# Designing a minibinder against a Uma2 family endonuclease

The surface covered by this binder had two parts: a helix displaying aromatic, aliphatic and charged side chains, and a neighbouring patch near the target's C-terminus, carrying prolines, arginines and an aspartate. The target was a Uma2 family endonuclease from a Deltaproteobacteria bacterium, and the binder had 63 residues.

Target sequence: MSLPDASIFANEPIRRMTRAEYHRLGDAGFFGEEKVELLFGVVVEMTPIDQAHIHSTYLLRRLLERALGDRATVDSPTVLAASEISEPEPDLMVVPADAASWTEHPSSTYLVVEVARSSVSRDQGVKALLYGMSDVEEYWIVNHVDQVVEVYRDRDAGSWRTKTVHGRGERVGMLRFPDVEIAVSDVLPPRP

Starting binder: SPIGFSDLPEDLANEIIQLDKDFEKGKISKEEVYEGVEKLFKKFNATKEERDMIRKFADRLMN

Modelled complex:
Amino acid sequence: MSLPDASIFANEPIRRMTRAEYHRLGDAGFFGEEKVELLFGVVVEMTPIDQAHIHSTYLLRRLLERALGDRATVDSPTVLAASEISEPEPDLMVVPADAASWTEHPSSTYLVVEVARSSVSRDQGVKALLYGMSDVEEYWIVNHVDQVVEVYRDRDAGSWRTKTVHGRGERVGMLRFPDVEIAVSDVLPPRP
Amino acid sequence: SPIGFSDLPEDLANEIIQLDKDFEKGKISKEEVYEGVEKLFKKFNATKEERDMIRKFADRLMN
Repeated sequence: MSLPDASIFANEPIRRMTRAEYHRLGDAGFFGEEKVELLFGVVVEMTPIDQAHIHSTYLLRRLLERALGDRATVDSPTVLAASEISEPEPDLMVVPADAASWTEHPSSTYLVVEVARSSVSRDQGVKALLYGMSDVEEYWIVNHVDQVVEVYRDRDAGSWRTKTVHGRGERVGMLRFPDVEIAVSDVLPPRP
Repeated sequence: SPIGFSDLPEDLANEIIQLDKDFEKGKISKEEVYEGVEKLFKKFNATKEERDMIRKFADRLMN
């Protein structure tokens, strides 16, 4: 059985869920064990992750933590309070060292990273748009399909004016801390 | 060009990650990580290129 594509609602007034409403539903147990995130007021199912995703995310966190030291905090897994209608759950974020909170998700980041295999289209599409409309200074996609790291910079109201692609043999440095560099081959899965 | 972590055989890569996880949890010392790495070189008959890469990678994680 297949449901119609949501695009059938393209001309309908869609009621978008706020983060506050999303939290109330979550607190009431509405989502149960479902893995979801809130994107532009729409509850979206998160894609399954595999061991390669887990390993890439782990290695990236460790490498960034060692290179950053006390200058910033690396959160993984994590939640971004991106807007009143968006609360994505990126695989990794780098936030200001003084941004830690016991009670609130961060709304401003130096770097968001998505590790992608089955989610590449979402990460390049709706999530890139969402982060480009948010207080996100820099966005990376660790793309397992194409075996590259995609780097998005110079955010402009939902677009990214600078996009670069880095393959094996290259290093990628953070915009905020240029001395913090990651070898692309260290955070990709083995070649097929 | 030099090989990176992702060029390692999958089972060797997994064992290296496990050593780092044990270090991060406090189960083994930095010295024990390096000792474990040398044992894995013998277990997997690691090439010189693999050994050089893994030692550099471990240095980045440990220091």

All structures and outcomes here came from computation, with nothing measured at the bench.

At the start, the binder's first and third helices lay against the target helix around Y58, L59 and R62, while its N-terminal loop reached target R168 and S185 to R191. Each variant was built on the running best and compared with it.

## 1. Positions 17 and 20

We begin with I to L at position 17 and D to E at position 20, which together were predicted to bind far more weakly. In the first helix, I17 had packed against target H55, Y58 and L59, while D20 hydrogen-bonded to target Y58 and formed a salt bridge with R62. Both edits preserved the chemistry, yet no reliable pose emerged, suggesting that shape or reach mattered.

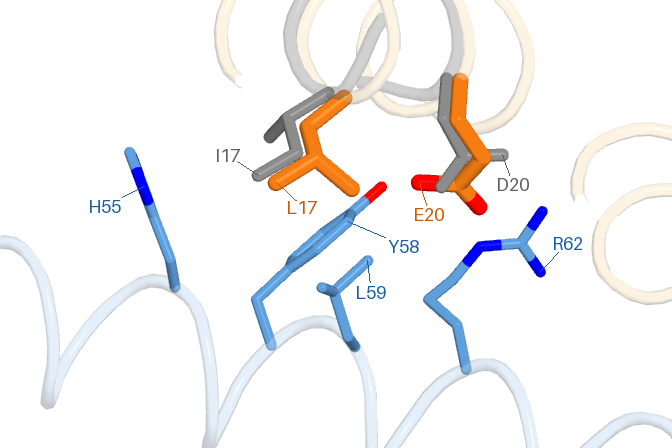
Edits at 17 and 20 overlaid on the earlier pose near target H55, Y58, L59 and R62, with old side chains gray, new ones orange and target residues blue. Dashes in these pictures mark polar contacts in a single prediction; only those that persist from model to model count as bonds in the text.

## 2. Position 5

For F to H at position 5, the predicted effect was strongly negative. This loop phenylalanine had rested on target L59 and D186, and the variant could not be placed with confidence. Histidine is smaller and more polar, so it probably made a poor partner for the leucine.

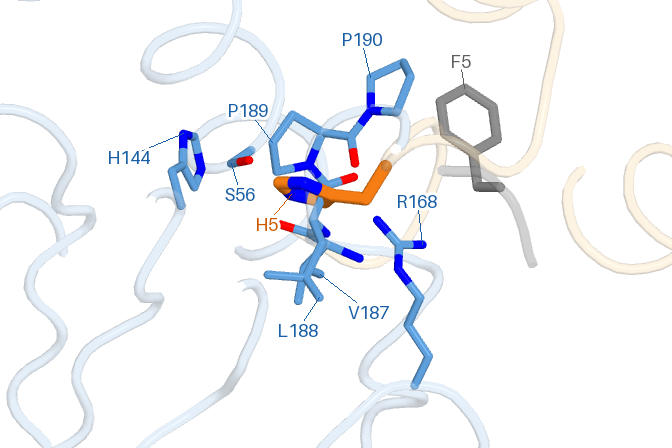
F to H at position 5, overlaid on the earlier pose near target S56, L188 and P189.

## 3. Positions 20 and 23

With D to G at position 20 and F to W at position 23, the modelled interface deteriorated sharply, leaving no dependable pose. Glycine removed the carboxylate that engaged target Y58 and R62, and it tends to destabilize helices. F23 had only grazed target R62, though tryptophan's bulk may also have interfered.

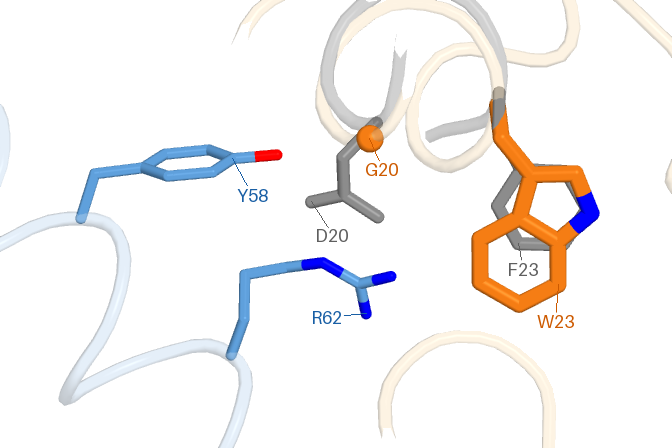
Edits at 20 and 23, overlaid on the earlier pose beside target Y58 and R62.

## 4. Positions 6 and 17

S to Q at position 6, with I to N at position 17, came out far behind in the prediction. Binder S6 had fitted against target L188 and P189, hydrogen-bonding to R168 and the S185 backbone. Glutamine may have been too long there, or asparagine too polar for the packing role of I17. The binding mode became uncertain.

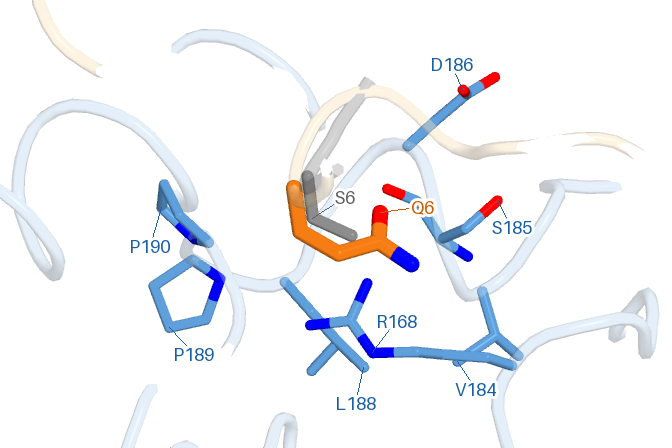
S to Q at position 6, overlaid on the earlier pose among target R168, S185, L188 and P189.

## 5. Positions 3 and 53

The modelled interface improved with I to E at position 3 and M to Y at position 53. Neither original residue had made steady contact. Now E3 formed a backbone hydrogen bond with target S185, and Y53, in the third helix, hydrogen-bonded to target D186, a natural acceptor for its hydroxyl. Binder S6 also gained contacts with target L188 and P190. The credit could not be divided, and both edits entered the running best.

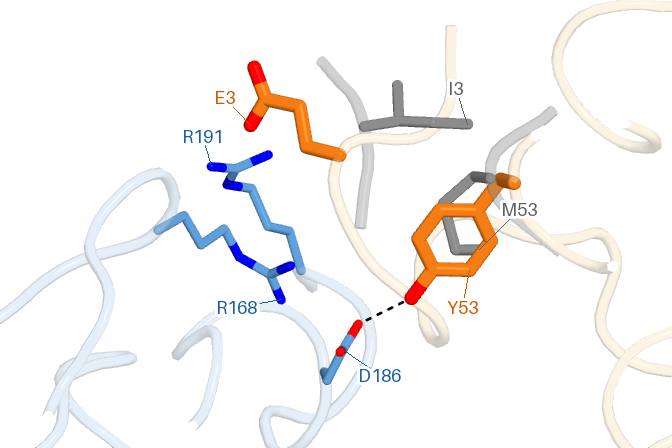
Edits at 3 and 53, with target R168, D186 and R191.

## 6. Positions 20 and 24

D to Q at position 20 and E to Q at position 24 gave a strongly negative predicted effect. These binder acids had formed salt bridges with target R62 and R61, respectively. Neutral amides cannot supply that charge pairing, which may explain why no convincing pose remained.

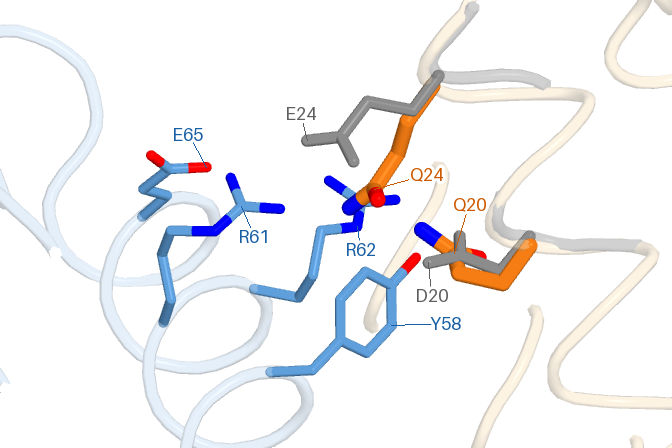
Glutamines at 20 and 24, overlaid on the earlier pose near target Y58, R61, R62 and E65.

## 7. Positions 3 and 57

E to Q at position 3, alongside F to Y at position 57, was predicted to bind much more weakly, and its placement was unresolved. E3's backbone bond to target S185 should have been available to glutamine too. F57 had packed on target L59 and D186, where an added hydroxyl might have been hard to accommodate, but neither edit was tested alone.

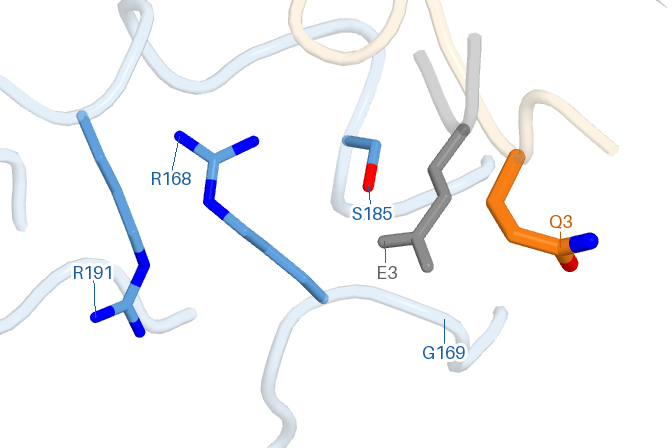
E to Q at position 3, with target R168, S185 and R191.

## 8. Positions 21 and 23

The prediction put K to I at position 21, with F to V at position 23, far behind and offered no trustworthy pose. K21 had lain against target Y58, while F23 merely brushed target R62. Two β-branched residues may have strained the first helix, or valine may have weakened the binder's own packing.

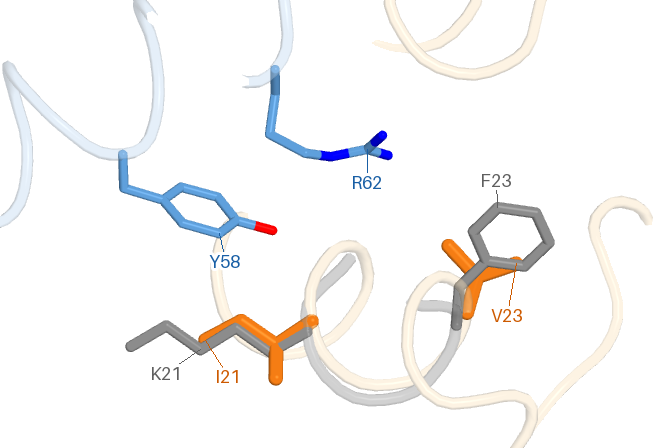
Edits at 21 and 23, with target Y58 and R62.

## 9. Positions 20 and 24

After D to N at position 20 and E to D at position 24, the modelled interface deteriorated greatly. One edit removed the charge facing target R62, and the other shortened the acid facing target R61. Either could have disturbed the salt bridges, but without a credible pose this remained an inference.

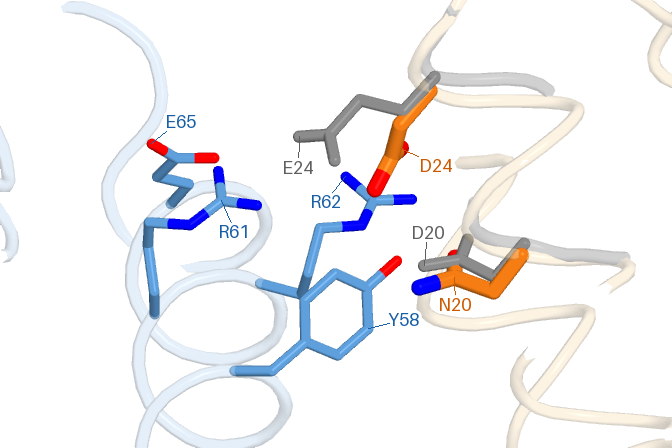
N20 and D24 of the binder, overlaid on the earlier pose near target Y58, R61, R62 and E65.

## 10. Position 57

F to L at position 57 was predicted to bind more tightly and joined the running best. Phenylalanine had packed on target L59 and D186, whereas leucine only skimmed target L63. The contacts did not explain the gain, though a smaller hydrophobic residue may have let the third helix settle better.

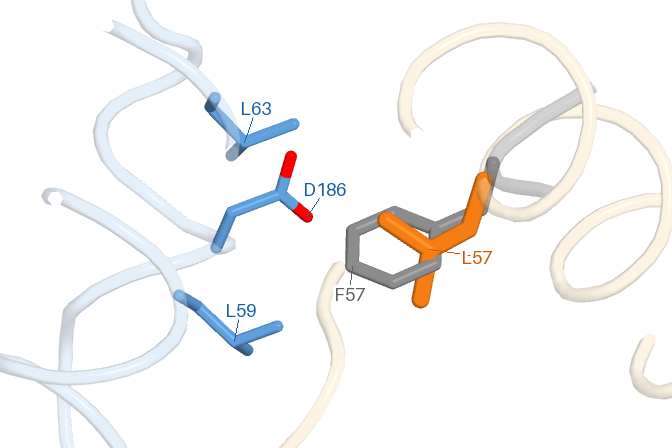
F to L at position 57, with target L59, L63 and D186.

## 11. Positions 17 and 24

I to M at position 17 and E to D at position 24 came out far behind in the prediction. Here a pose survived. Like isoleucine, M17 packed on target H55 and Y58, and D24 kept the salt bridge to target R61 while adding one to R62. Elsewhere, binder D7 gained a salt bridge to target R168, and binder E3 lost one to target R191. Such modest shifts did not account for so large a drop.

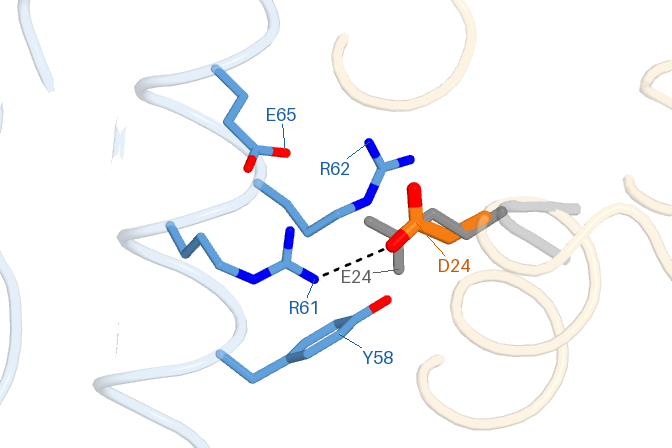
E to D at position 24, with target Y58, R61, R62 and E65.

## 12. Positions 17 and 20

The predicted effect of I to S at position 17 with D to L at position 20 was strongly negative. Serine offered little surface to target H55 and Y58, and leucine could neither hydrogen-bond to Y58 nor pair with R62. Both mismatches plausibly contributed to the lack of a settled pose.

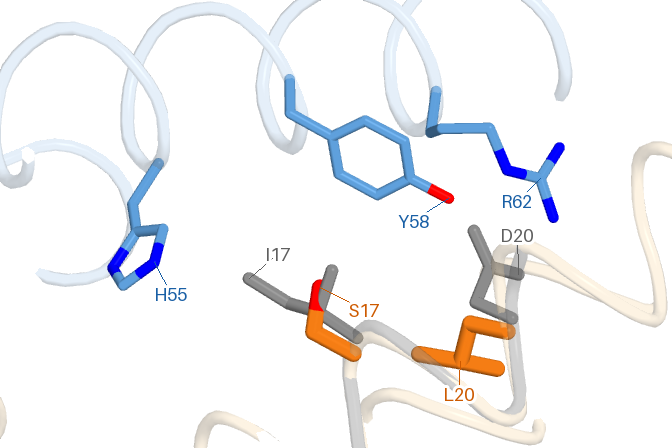
S17 and L20 of the binder, overlaid on the earlier pose near target H55, Y58 and R62.

## 13. Positions 53 and 61

A variant with Y to H at position 53 and L to D at position 61 was predicted to bind far more weakly. Histidine may have fallen short of target D186, and aspartate put a charge where leucine had packed against target R62 and L63. No well-defined complex emerged.

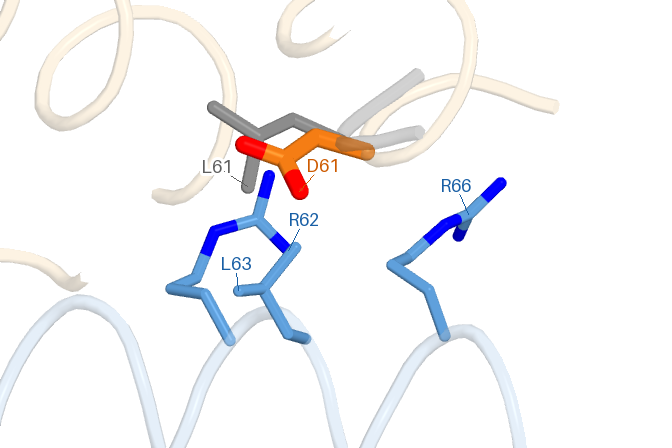
L to D at position 61, overlaid on the earlier pose beside target R62, L63 and R66.

## 14. Positions 60 and 61

R to Q at position 60 and L to Y at position 61 made the modelled interface deteriorate severely. Glutamine gave up the charge that paired with target D186, while tyrosine may have crowded target R62 and L63. With the pose in doubt, neither cause could be singled out.

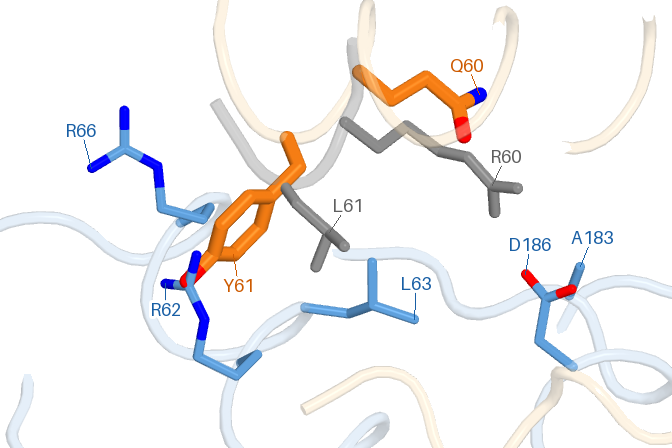
Edits at 60 and 61, overlaid on the earlier pose near target R62, L63, R66 and D186.

## 15. Positions 3 and 13

E to I at position 3, with A to I at position 13, came out far ahead in the prediction. The restored I3 traded glutamate's bonds to target S185 and R191 for packing on R191. Where alanine had made no steady contact, I13 reached target H55, which binder I17 stopped touching. Binder S1 and P2 also engaged target R191 and R168, respectively, although S6 lost a hydrogen bond to target P189. Added nonpolar packing probably helped, and both edits were carried forward.

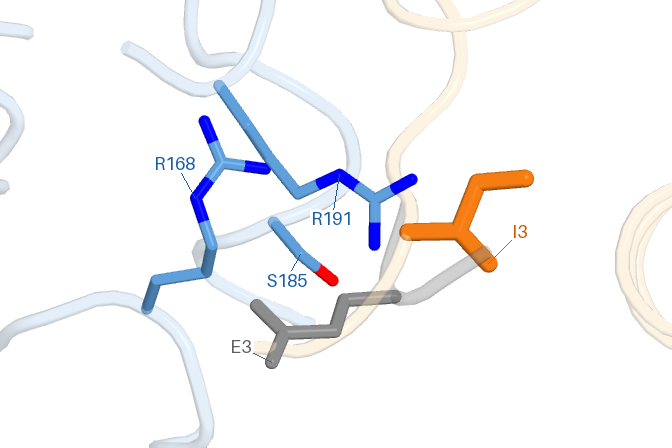
E to I at position 3, with target R168, S185 and R191.

## 16. Positions 4 and 23

For G to D at position 4 and F to M at position 23, the predicted effect was heavily negative, with no secure pose. G4 had lightly touched target R168 and S185, and F23 target R62. These contacts explained little, but the loop may have needed glycine's flexibility, or the fold phenylalanine's ring.

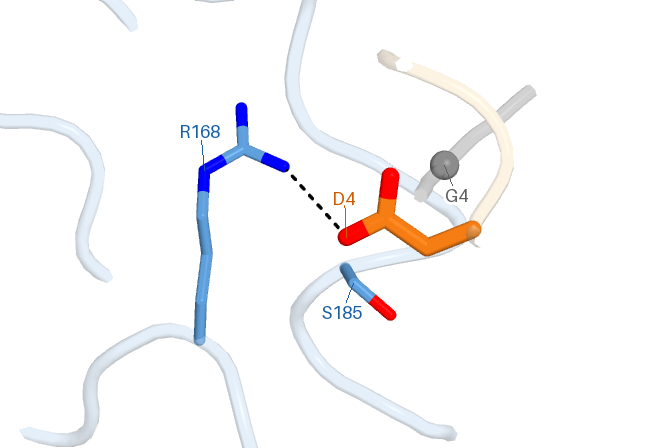
G to D at position 4, with target R168 and S185.

## 17. Positions 53 and 61

Y to E at position 53, combined with L to Y at position 61, was predicted to bind much more weakly and could not be reliably positioned. Glutamate replaced a hydrogen-bond donor with a charge likely to repel target D186. Tyrosine may also have fitted poorly where leucine had nestled against target L59, R62 and L63.

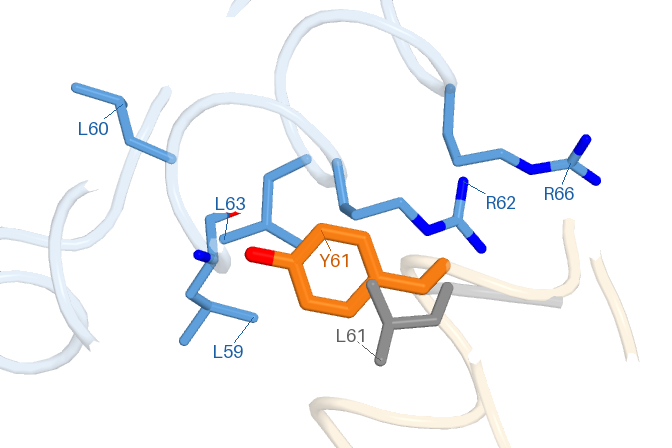
L to Y at position 61, overlaid on the earlier pose near target L59, R62, L63 and R66.

## 18. Position 3

I to L at position 3 left the prediction essentially unchanged. Isoleucine's packing on target R191 gave way to glancing contacts with R168, S185 and R191, and binder Y53 stopped packing on target D186. The position seemed to tolerate either shape, and the running best kept isoleucine.

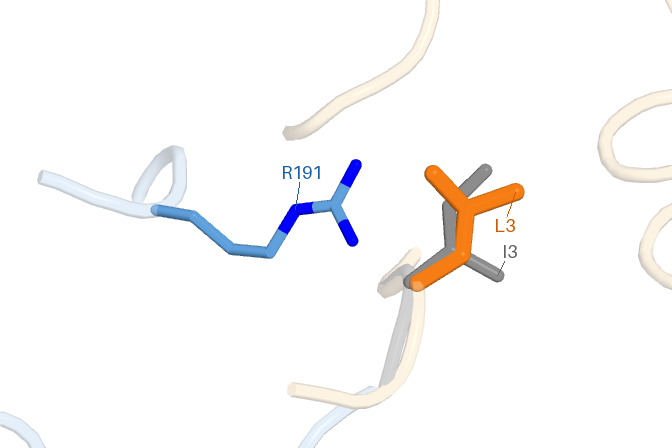
I to L at position 3, beside target R191.

## What this target wants from a binder

The best design was variant 15, which came out far ahead of the start in the prediction and had a confidently modelled interface. Its net edits were A to I at position 13, M to Y at position 53 and F to L at position 57.

Final binder: SPIGFSDLPEDLINEIIQLDKDFEKGKISKEEVYEGVEKLFKKFNATKEERDYIRKLADRLMN

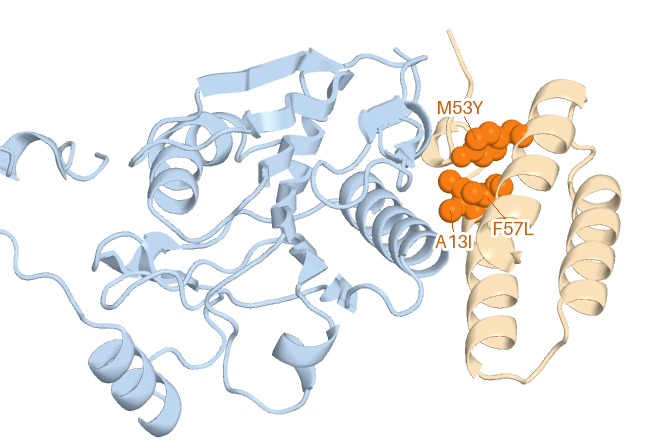
The final complex, with the target pale blue, the binder pale orange and side chains differing from the start as orange spheres.

Along the target helix, the predictions favored nonpolar packing: binder F5 and I13 on target H55, I17 and the stalk of K21 on target Y58, and F5, L57 and L61 on target L59. Binder D20 and E24 supplied acids for target R61 and R62.

At the other patch, they favored a donor and a positive charge, binder Y53 and R60, facing target D186. The binder's small S6 fitted against target P189 and P190, and its D7 paired with target R168 and R191. Position 3 accepted isoleucine or leucine.

The predictions argued against histidine at position 5, polar residues at 17 or 61, neutralizing the salt bridges, and replacing G4 or F23. Even conservative edits at 17, 20 and 24 fared poorly. Except for position 5, these warnings came from paired edits, so they were less certain for any single residue.